Client: Which surface of this helix-turn-helix domain-containing protein, from Gammaproteobacteria, does the 74-residue minibinder cover?
Target: MSKHPRAFKLKVAECALSESSSAIGGRFNVTERQVRYWTAVYRIHGAESFRSTHRPYSQAFKTDVLKTMAANNWSLSYTSAFFDLSSPGILFQWQKLYAHDGISGLKPKKKGKPRVKKEPSAPKPSTEMTEKELREELDYLRAENAVLKKLEALAQARKKKAKTKR
Starting binder: GDDLREAILRIIEELFPDNPPKAEFYKEQFRRASREYPSSIEAAKAFRRSFRRIQRNPAIRLRFLELLERYLRQ

Predicted starting complex, target first:
Amino acid sequence: MSKHPRAFKLKVAECALSESSSAIGGRFNVTERQVRYWTAVYRIHGAESFRSTHRPYSQAFKTDVLKTMAANNWSLSYTSAFFDLSSPGILFQWQKLYAHDGISGLKPKKKGKPRVKKEPSAPKPSTEMTEKELREELDYLRAENAVLKKLEALAQARKKKAKTKR
Amino acid sequence: GDDLREAILRIIEELFPDNPPKAEFYKEQFRRASREYPSSIEAAKAFRRSFRRIQRNPAIRLRFLELLERYLRQ
Repeated sequence: MSKHPRAFKLKVAECALSESSSAIGGRFNVTERQVRYWTAVYRIHGAESFRSTHRPYSQAFKTDVLKTMAANNWSLSYTSAFFDLSSPGILFQWQKLYAHDGISGLKPKKKGKPRVKKEPSAPKPSTEMTEKELREELDYLRAENAVLKKLEALAQARKKKAKTKR
Repeated sequence: GDDLREAILRIIEELFPDNPPKAEFYKEQFRRASREYPSSIEAAKAFRRSFRRIQRNPAIRLRFLELLERYLRQ
């Protein structure tokens, strides 16, 4: 969890587009480095910046981020900003974990561990989810079922056409 | 085949109208799935899984599925 609310980060980054990071850091009492990172995120994502810091990072997501960085020869800082990570330090930790244990080193931490790192905890069980979280999951699953059902119907229709052609 | 692939590319552009680097990133993810799976249906399924994995905004994840479902309904 970041110690700065999203609205504060947006304000800082917007101001830093036209002023030096040093001046903005002094005005908002944040480090120059932090200002530069938030600005880098904002240049890529605009109004959508800083939306993902409360959600856990899956093993598969971390793997995709590291592979993308390597495949495109991106810097750690740019990759972190591109994926809207709360800080580059999170990606640095993933890189170290991957170097030591490969994909298995990237498994999410269990729920309930103290939040001393910038990374969010593992997903909660359904009995601990908020109403908003439950609605988002339900809406997603309903839409997913509809899409998968229609894709299967399309696949069957194509098989039927192929058999008729013979 | 080509129609479903073209629809997914248009959906990606619609999801990120003011963010060409993000649109191009997801289009490349879909092109990768298309190179791996000759069937457009299997490529769409694979891309759906990677999109859910990478796109962390729940509204955008849902909007992708809504647009794809709408296309498939036609």

Consultant: It covers two connected areas. One is the target's long helix from Glu136 to Arg158, with a greasy strip (Ala143, Val147, Leu151, Leu154) edged by charged residues such as Glu137, Glu144 and Lys150. The other is the helical domain, where Ile44, Phe61, Thr68, Phe82 and Phe83 offer a largely hydrophobic surface beside Asp64. The binder's helices 3 and 4 lie along the long helix, while helix 2 and part of helix 3 reach the domain. Structures and effects alike are computed here: likely, but not verified by experiment.

Client: Trial 1 combines p.Ile60Met, p.Leu62Arg, p.Leu68Arg and p.Leu72Trp, all in the binder's helix 4. How does it fare?

Consultant: It is expected to be a much weaker binder, so the start remains the current lead. There, Leu62 touches the target's Asp139, Leu68 touches Val147, and Leu72 covers Lys150 and Leu151; Ile60 has no steady target contact. The model cannot place the variant reliably, so its new contacts can't be read. One likely problem is the charge that Arg68 brings to a greasy spot, but the four mutations aren't separated.

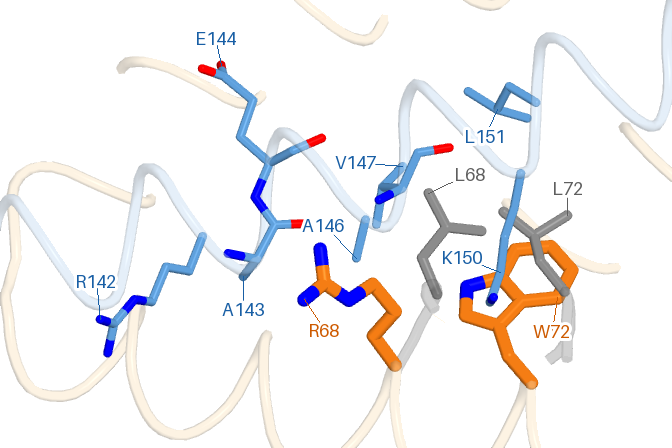
Close-up of p.Leu72Trp and p.Leu68Arg, with the variant laid onto the earlier design's pose: old side chains gray, new ones orange, and target residues, including Val147, Lys150 and Leu151, blue. Each close-up shows one of several predicted models, with close polar atoms joined by dashes; the text counts only contacts that most of the models share.

Client: Trial 2 takes p.Arg53Ile in helix 3 with p.Glu69Tyr and p.Arg73Ser in helix 4. What is the effect?

Consultant: Together they are predicted to boost binding, and all three carry forward in the new current lead. Arg53 gives up a salt bridge with the target's Asp64 and contact with Ala60; Ile53 rests on Phe61 instead. Glu69 loses its salt bridge with Lys150, but Tyr69 spans Ala146, Val147 and Lys150. Residue 73 stays marginal. Plausibly, hydrophobic contact outweighs the lost charge pairs, though no single mutation can take the credit.

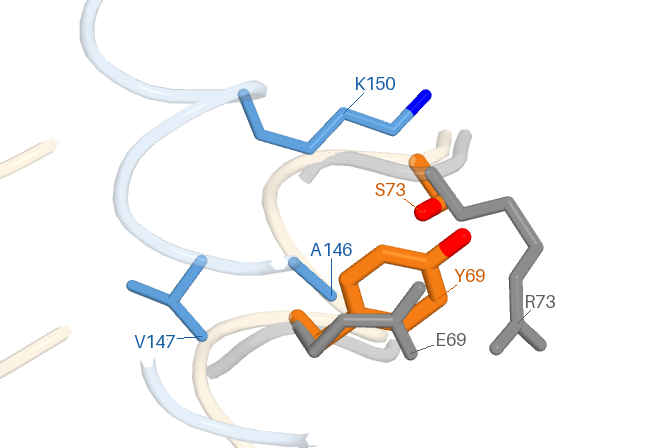
Close-up of p.Glu69Tyr and p.Arg73Ser near the target's Ala146, Val147 and Lys150.

Client: Trial 3 is p.Leu4Phe in helix 1 with p.Ile41Leu and p.Ile54Asn in helix 3. Does the set help?

Consultant: It is inferior by the score, and the current lead stays. Phe4 gains fuller contact with the target's Leu151 and Leu154, where Leu4 was only marginal. Leu41 keeps Leu154, Ala155 and Arg158 but drops Leu151. Asn54 trades Asp64 and Phe83 for Phe61. Polar Asn is probably a poorer partner than Ile for this aromatic patch, which may offset the gain at residue 4.

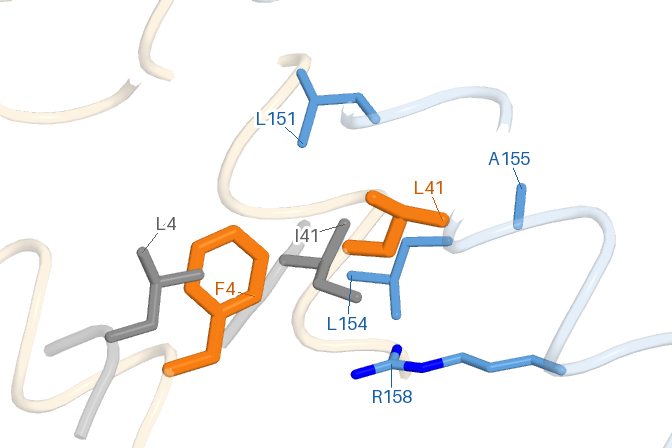
Close-up of p.Ile41Leu and p.Leu4Phe beside the target's Leu151, Leu154, Ala155 and Arg158.

Client: Trial 4 joins p.Leu4Ala in helix 1, p.Arg32Lys in helix 2, and p.Ile60Phe and p.Tyr69Phe in helix 4. What happens?

Consultant: The combination is predicted to be strongly harmful; the current lead is unchanged. In that lead, Leu4 and Arg32 have only slight target contact and Ile60 none, while Tyr69 covers Ala146, Val147 and Lys150. The variant's placement is too uncertain to compare contacts. Phe69 would remain aromatic, so the loss can't be pinned on that mutation.

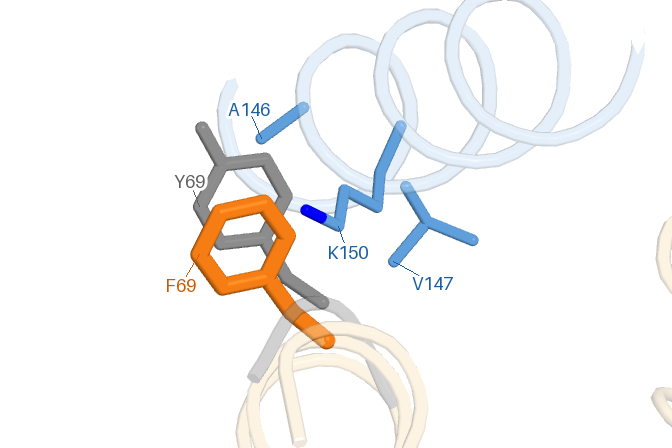
Close-up of p.Tyr69Phe with the target's Ala146, Val147 and Lys150.

Client: Trial 5 has p.Arg56Glu in the loop before helix 4, and p.Leu65Val, p.Tyr69Gln and p.Leu72Thr within that helix. Is it an improvement?

Consultant: No, it is predicted to weaken binding greatly, and the lead stands. Leu65 normally fills a site formed by the target's Tyr140, Ala143, Glu144 and Val147, with Tyr69 and Leu72 further along the same helix. All three replacements are smaller or more polar, which probably thins the greasy contact. Glu56 would put a negative charge near the target's Arg55, yet no dependable pose emerges to show any benefit.

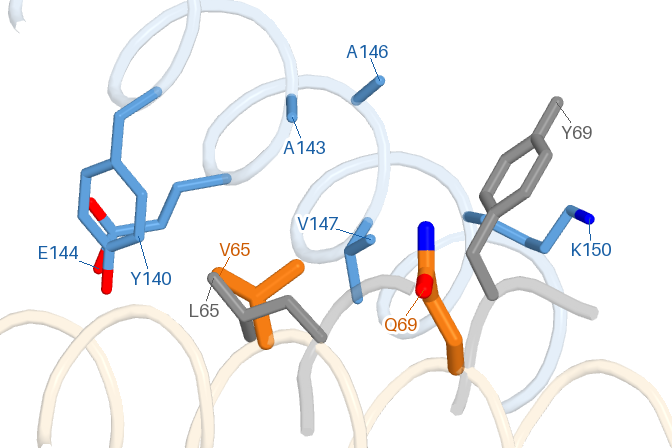
Close-up of p.Leu65Val and p.Tyr69Gln, with target residues including Tyr140, Val147 and Lys150.

Client: Trial 6 is p.Arg61Pro alone, near the start of helix 4. What does it do?

Consultant: It is predicted to be harmless, with no meaningful change, and it isn't carried forward. Both Arg61 and Pro61 touch the target's Tyr140, so a positive charge seems unnecessary here. Phe25 also gains contact with Trp74, without a clear benefit.

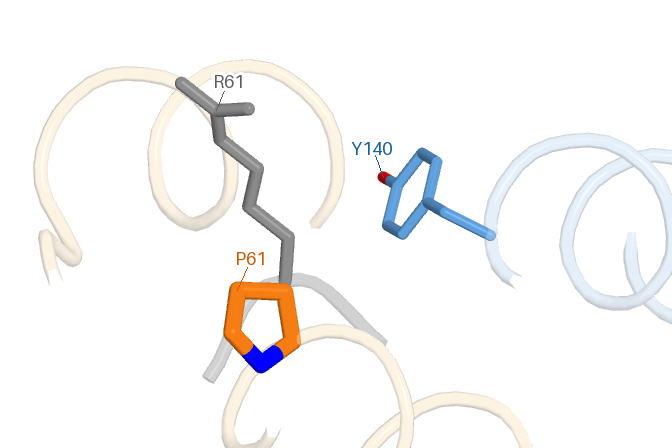
Close-up of p.Arg61Pro beside the target's Tyr140.

Client: Trial 7 puts p.Arg48His and p.Arg52Tyr in helix 3 with p.Ile60Val and p.Leu65Arg in helix 4. How does that rank?

Consultant: It is expected to be a far weaker binder, leaving the lead in place. Arg48 and Arg52 form salt bridges with the target's Glu144 and Glu137, and Leu65 sits among Tyr140, Ala143, Glu144 and Val147. The model finds no trustworthy placement for the variant. Losing positive charge opposite acidic residues is a likely contributor, but the mutations' effects can't be divided.

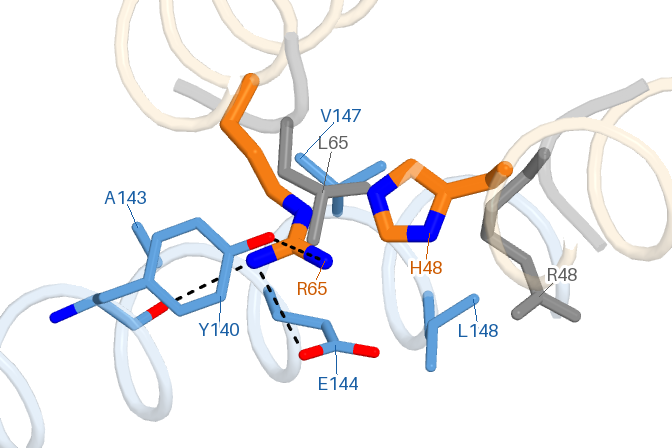
Close-up of p.Leu65Arg and p.Arg48His, with target residues including Tyr140, Glu144 and Leu148.

Client: Trial 8 is p.Ile54Leu in helix 3 with p.Leu62Tyr and p.Ser73Gln in helix 4. Better or worse?

Consultant: It is predicted to diminish binding, so nothing is adopted. The contacts don't explain why: Leu54 keeps the target's Asp64 and Phe83, Tyr62 adds Ala143 to Asp139, and residue 73 remains marginal near Lys150. Elsewhere, Arg52 gains a salt bridge with Glu144, while Pro58 loses Glu136.

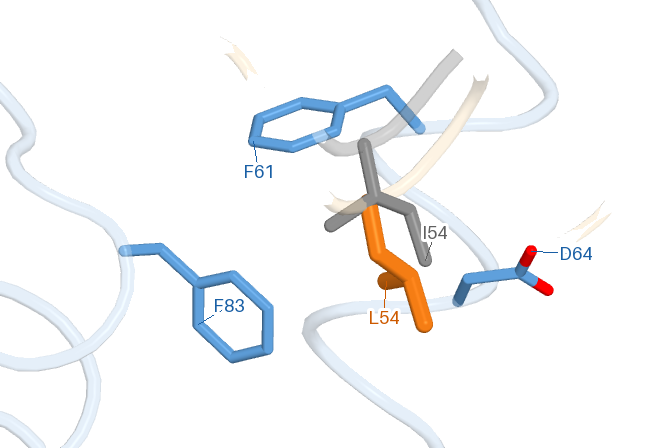
Close-up of p.Ile54Leu near the target's Phe61, Asp64 and Phe83.

Client: Trial 9 is p.Phe16Tyr alone, in the loop after helix 1. Any effect?

Consultant: None of note; it is predicted to be harmless, and the current lead is kept. Neither side chain has steady contact with the target, which fits the flat result. The added hydroxyl is evidently tolerated in the model.

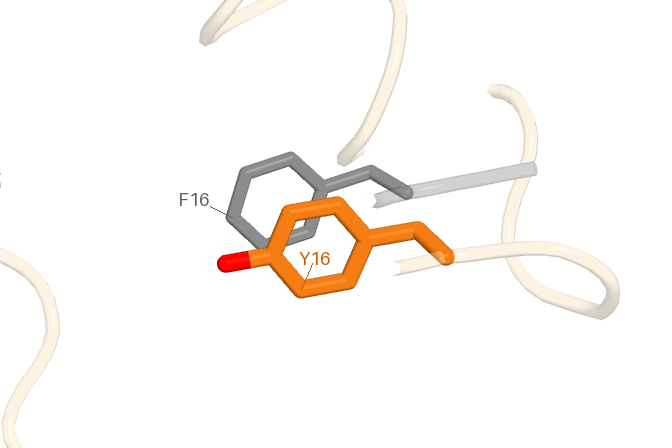
Close-up of p.Phe16Tyr, where no target residue is close enough to be drawn.

Client: Trial 10 is p.Asn19Ser alone, in the loop before helix 2. What does the model say?

Consultant: The mutation is superior by the score, and Ser19 joins the current lead. Both Asn19 and Ser19 hydrogen-bond to the backbone of the target's Ile44, so a smaller polar side chain still does the job. Arg56 also gains hydrogen bonds to the backbone of the target's Arg55 and Pro56. Those may contribute, though their link to residue 19 is unclear.

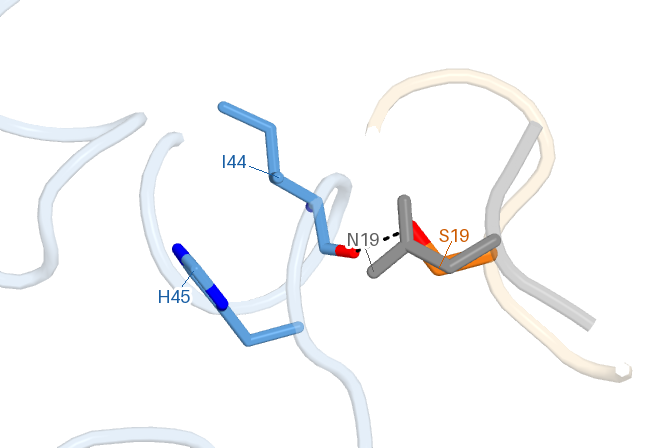
Close-up of p.Asn19Ser beside the target's Ile44 and His45.

Client: Trial 11 pairs p.Ile53Ala in helix 3 with p.Leu65Met, p.Leu68Phe and p.Tyr69Arg in helix 4. What is the verdict?

Consultant: It is predicted to weaken binding severely, and the lead doesn't change. Ala53 loses the target's Ala60 and Phe61, and Arg69 keeps Ala146 but loses Val147 and Lys150. Met65 retains all of Leu65's contacts, and Phe68 adds Leu151 to Val147. The pose shifts, and Lys22 loses His45. Like charges at Arg69 and Lys150 may be part of the trouble.

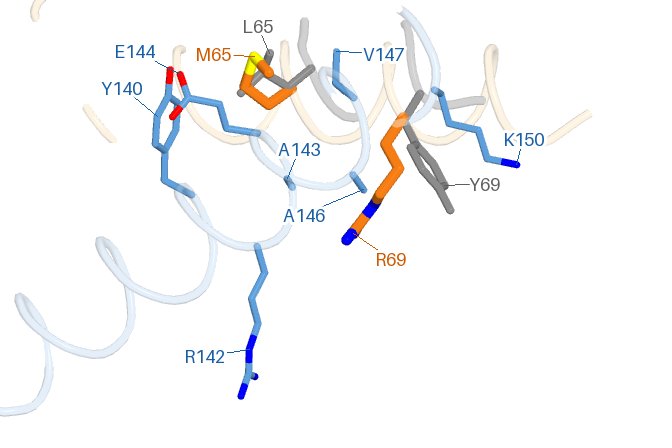
Close-up of p.Leu65Met and p.Tyr69Arg, with target residues including Tyr140, Val147 and Lys150.

Client: Trial 12 is p.Ser19Asp in the loop, p.Phe25Leu in helix 2, p.Arg52Gly in helix 3 and p.Leu72Phe in helix 4. Where does it land?

Consultant: Far below the lead, which stays: this set is predicted to be very harmful. Asp19 loses the hydrogen bond to Ile44. Leu25 touches Ile44 rather than the target's Thr68, Trp74 and Phe82, and Gly52 has no side chain to pair with Glu137. Phe72 holds Lys150 and Leu151 and adds Leu154, but the pose shifts overall. The lost aromatic and charged contacts plausibly outweigh that gain.

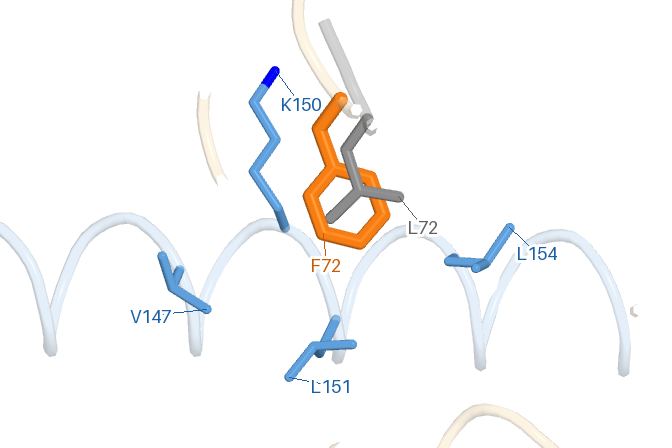
Close-up of p.Leu72Phe with the target's Val147, Lys150, Leu151 and Leu154.

Client: Trial 13 is p.Arg48Lys alone, in helix 3. How does it compare?

Consultant: It is predicted to make practically no difference, and Arg48 stays in the lead. Lys48 preserves the salt bridge with the target's Glu144 but gives up contact with Leu148. Keeping the positive charge probably explains the tolerance.

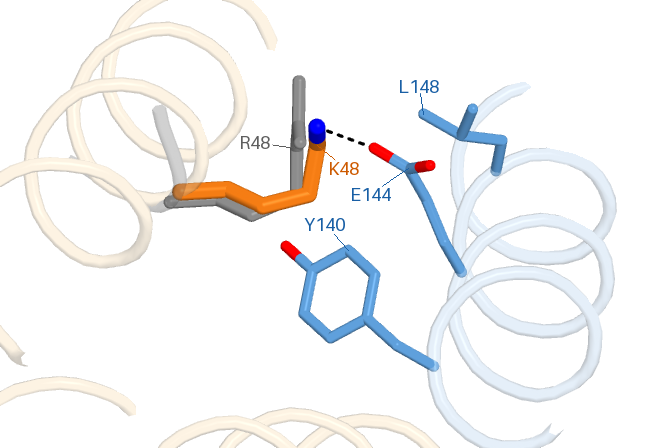
Close-up of p.Arg48Lys near the target's Tyr140, Glu144 and Leu148.

Client: Trial 14 brings p.Lys22Arg and p.Arg32Tyr in helix 2 together with p.Arg52Leu in helix 3. What follows?

Consultant: A much weaker binder is expected, so the lead holds. Lys22 hydrogen-bonds to the target's His45 and touches Phe82; Arg22 bonds to the backbone of His45 and leans on Gly46. Leu52 loses the salt bridge with Glu137, a cost its lack of charge makes likely. Residue 32 has no steady contact either way. The pose also moves, taking Phe25 off Thr68 and Phe82.

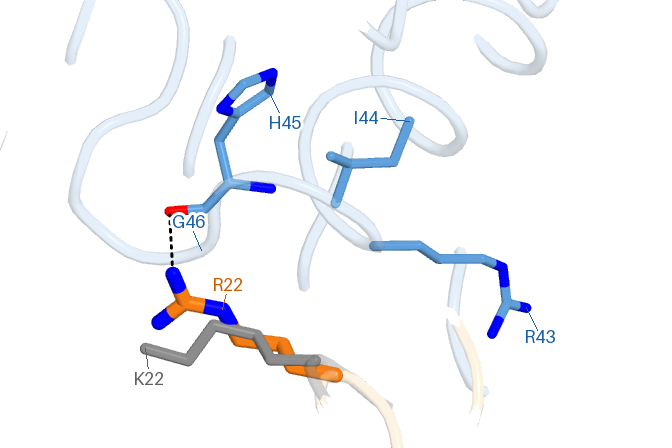
Close-up of p.Lys22Arg, with the old binder laid onto the new pose, near the target's Arg43, Ile44, His45 and Gly46.

Client: Trial 15 unites p.Ile41Lys and p.Arg48His in helix 3, p.Asn57Leu in the loop and p.Leu65Ser in helix 4. Does it compete?

Consultant: It is inferior by a wide margin, and the lead remains. Lys41 gains a salt bridge with the target's Glu152 but leaves Leu154, Ala155 and Arg158. His48 loses the salt bridge with Glu144, and Ser65 keeps only Ala143 of Leu65's four contacts. Leu57 gains Arg51. Small, polar Ser65 probably fills its greasy site poorly, though the damage may be shared.

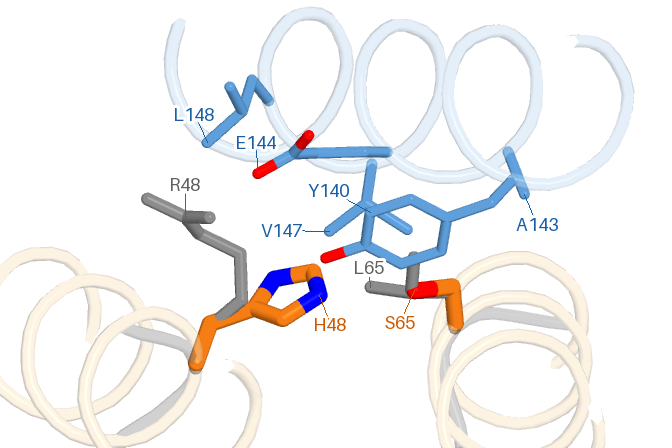
Close-up of p.Leu65Ser and p.Arg48His, with target residues including Tyr140, Ala143, Glu144 and Val147.

Client: Trial 16 is p.Ile41Met, p.Ile53Ala and p.Ile54Thr in helix 3 with p.Arg61Met in helix 4. What is predicted?

Consultant: A large loss of binding is predicted, and the lead is retained. Met41 keeps the target's Leu154, Ala155 and Arg158 and adds Leu151, and Met61 still touches Tyr140. Ala53 and Thr54, however, make only faint contact around Phe61 and Asp64, and Thr54 loses Phe83. Shrinking two neighboring hydrophobic side chains is the likeliest reason.

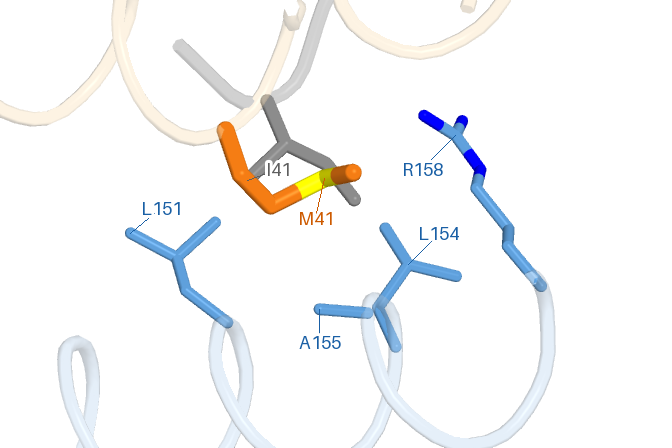
Close-up of p.Ile41Met beside the target's Leu151, Leu154, Ala155 and Arg158.

Client: Trial 17 is p.Glu13Asp in helix 1, p.Phe16Tyr in the following loop, and p.Arg48Ile and p.Ile54Leu in helix 3. How does it do?

Consultant: It is expected to be a stronger binder, and all four mutations enter the lead. Ile48 still touches the target's Glu144 but gives up the salt bridge and Leu148. Leu54 keeps Asp64 and Phe83 while leaving Phe61. Residues 13 and 16 have no steady target contact. Arg32 gains a hydrogen bond to Asn72, and Ile53 gains contact with Asp64. These gains may help, but the source of the improvement isn't isolated.

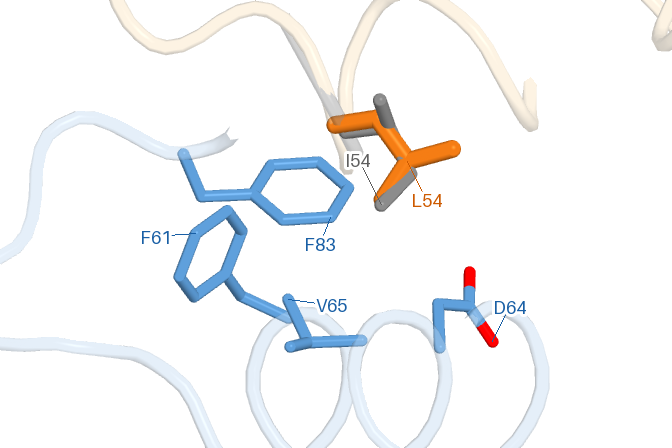
Close-up of p.Ile54Leu near the target's Phe61, Asp64, Val65 and Phe83.

Client: Which design finishes best overall?

Consultant: The trial 17 design does. It is predicted to bind far more strongly than the start, with a confidently modelled interface.
Final binder: GDDLREAILRIIDELYPDSPPKAEFYKEQFRRASREYPSSIEAAKAFIRSFRILQRNPAIRLRFLELLYRYLSQ

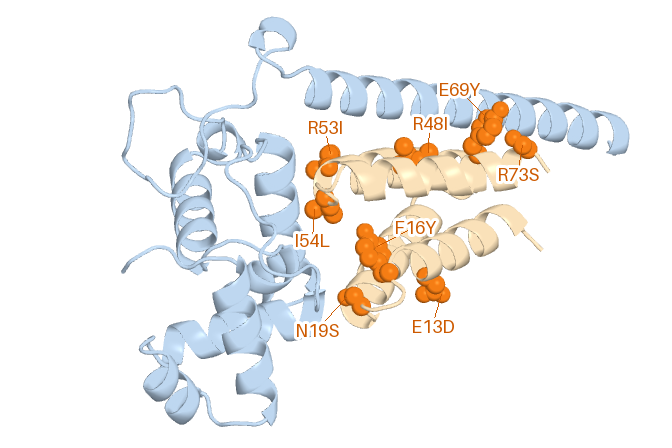
The whole final complex, with the target pale blue, the binder pale orange, and the side chains that differ from the start shown as orange spheres.

Client: So what does this target want from a binder?

Consultant: The predictions favor a greasy helix 4 along the target's long helix: Leu65 over Tyr140, Ala143 and Val147, Leu68 on Val147, Tyr69 across Ala146 to Lys150, and Leu72 on Lys150 and Leu151. Every set that changes Leu65 or Leu72, or replaces Tyr69, fares far worse, but always alongside other mutations, so the warning is strong rather than proven. Ile41 suits the far end of that strip.

On the domain, they favor Phe25 against Thr68, Trp74 and Phe82, Ile53 by Phe61, and Ile or Leu at 54 by Phe83. Avoid shrinking 53 or making 54 polar. Lys22 serves His45, and a small polar Ser19 suits Ile44's backbone; Asp19 loses that bond.

Charge matters selectively. Arg52 opposite Glu137 is worth keeping, since each set that removes it does much worse. Position 48 is more flexible: Lys matches Arg, and Ile appears in the best design, while His appears only in failing sets. Positions 16 and 61 tolerate the single changes tried, so they are poor places to look for large gains.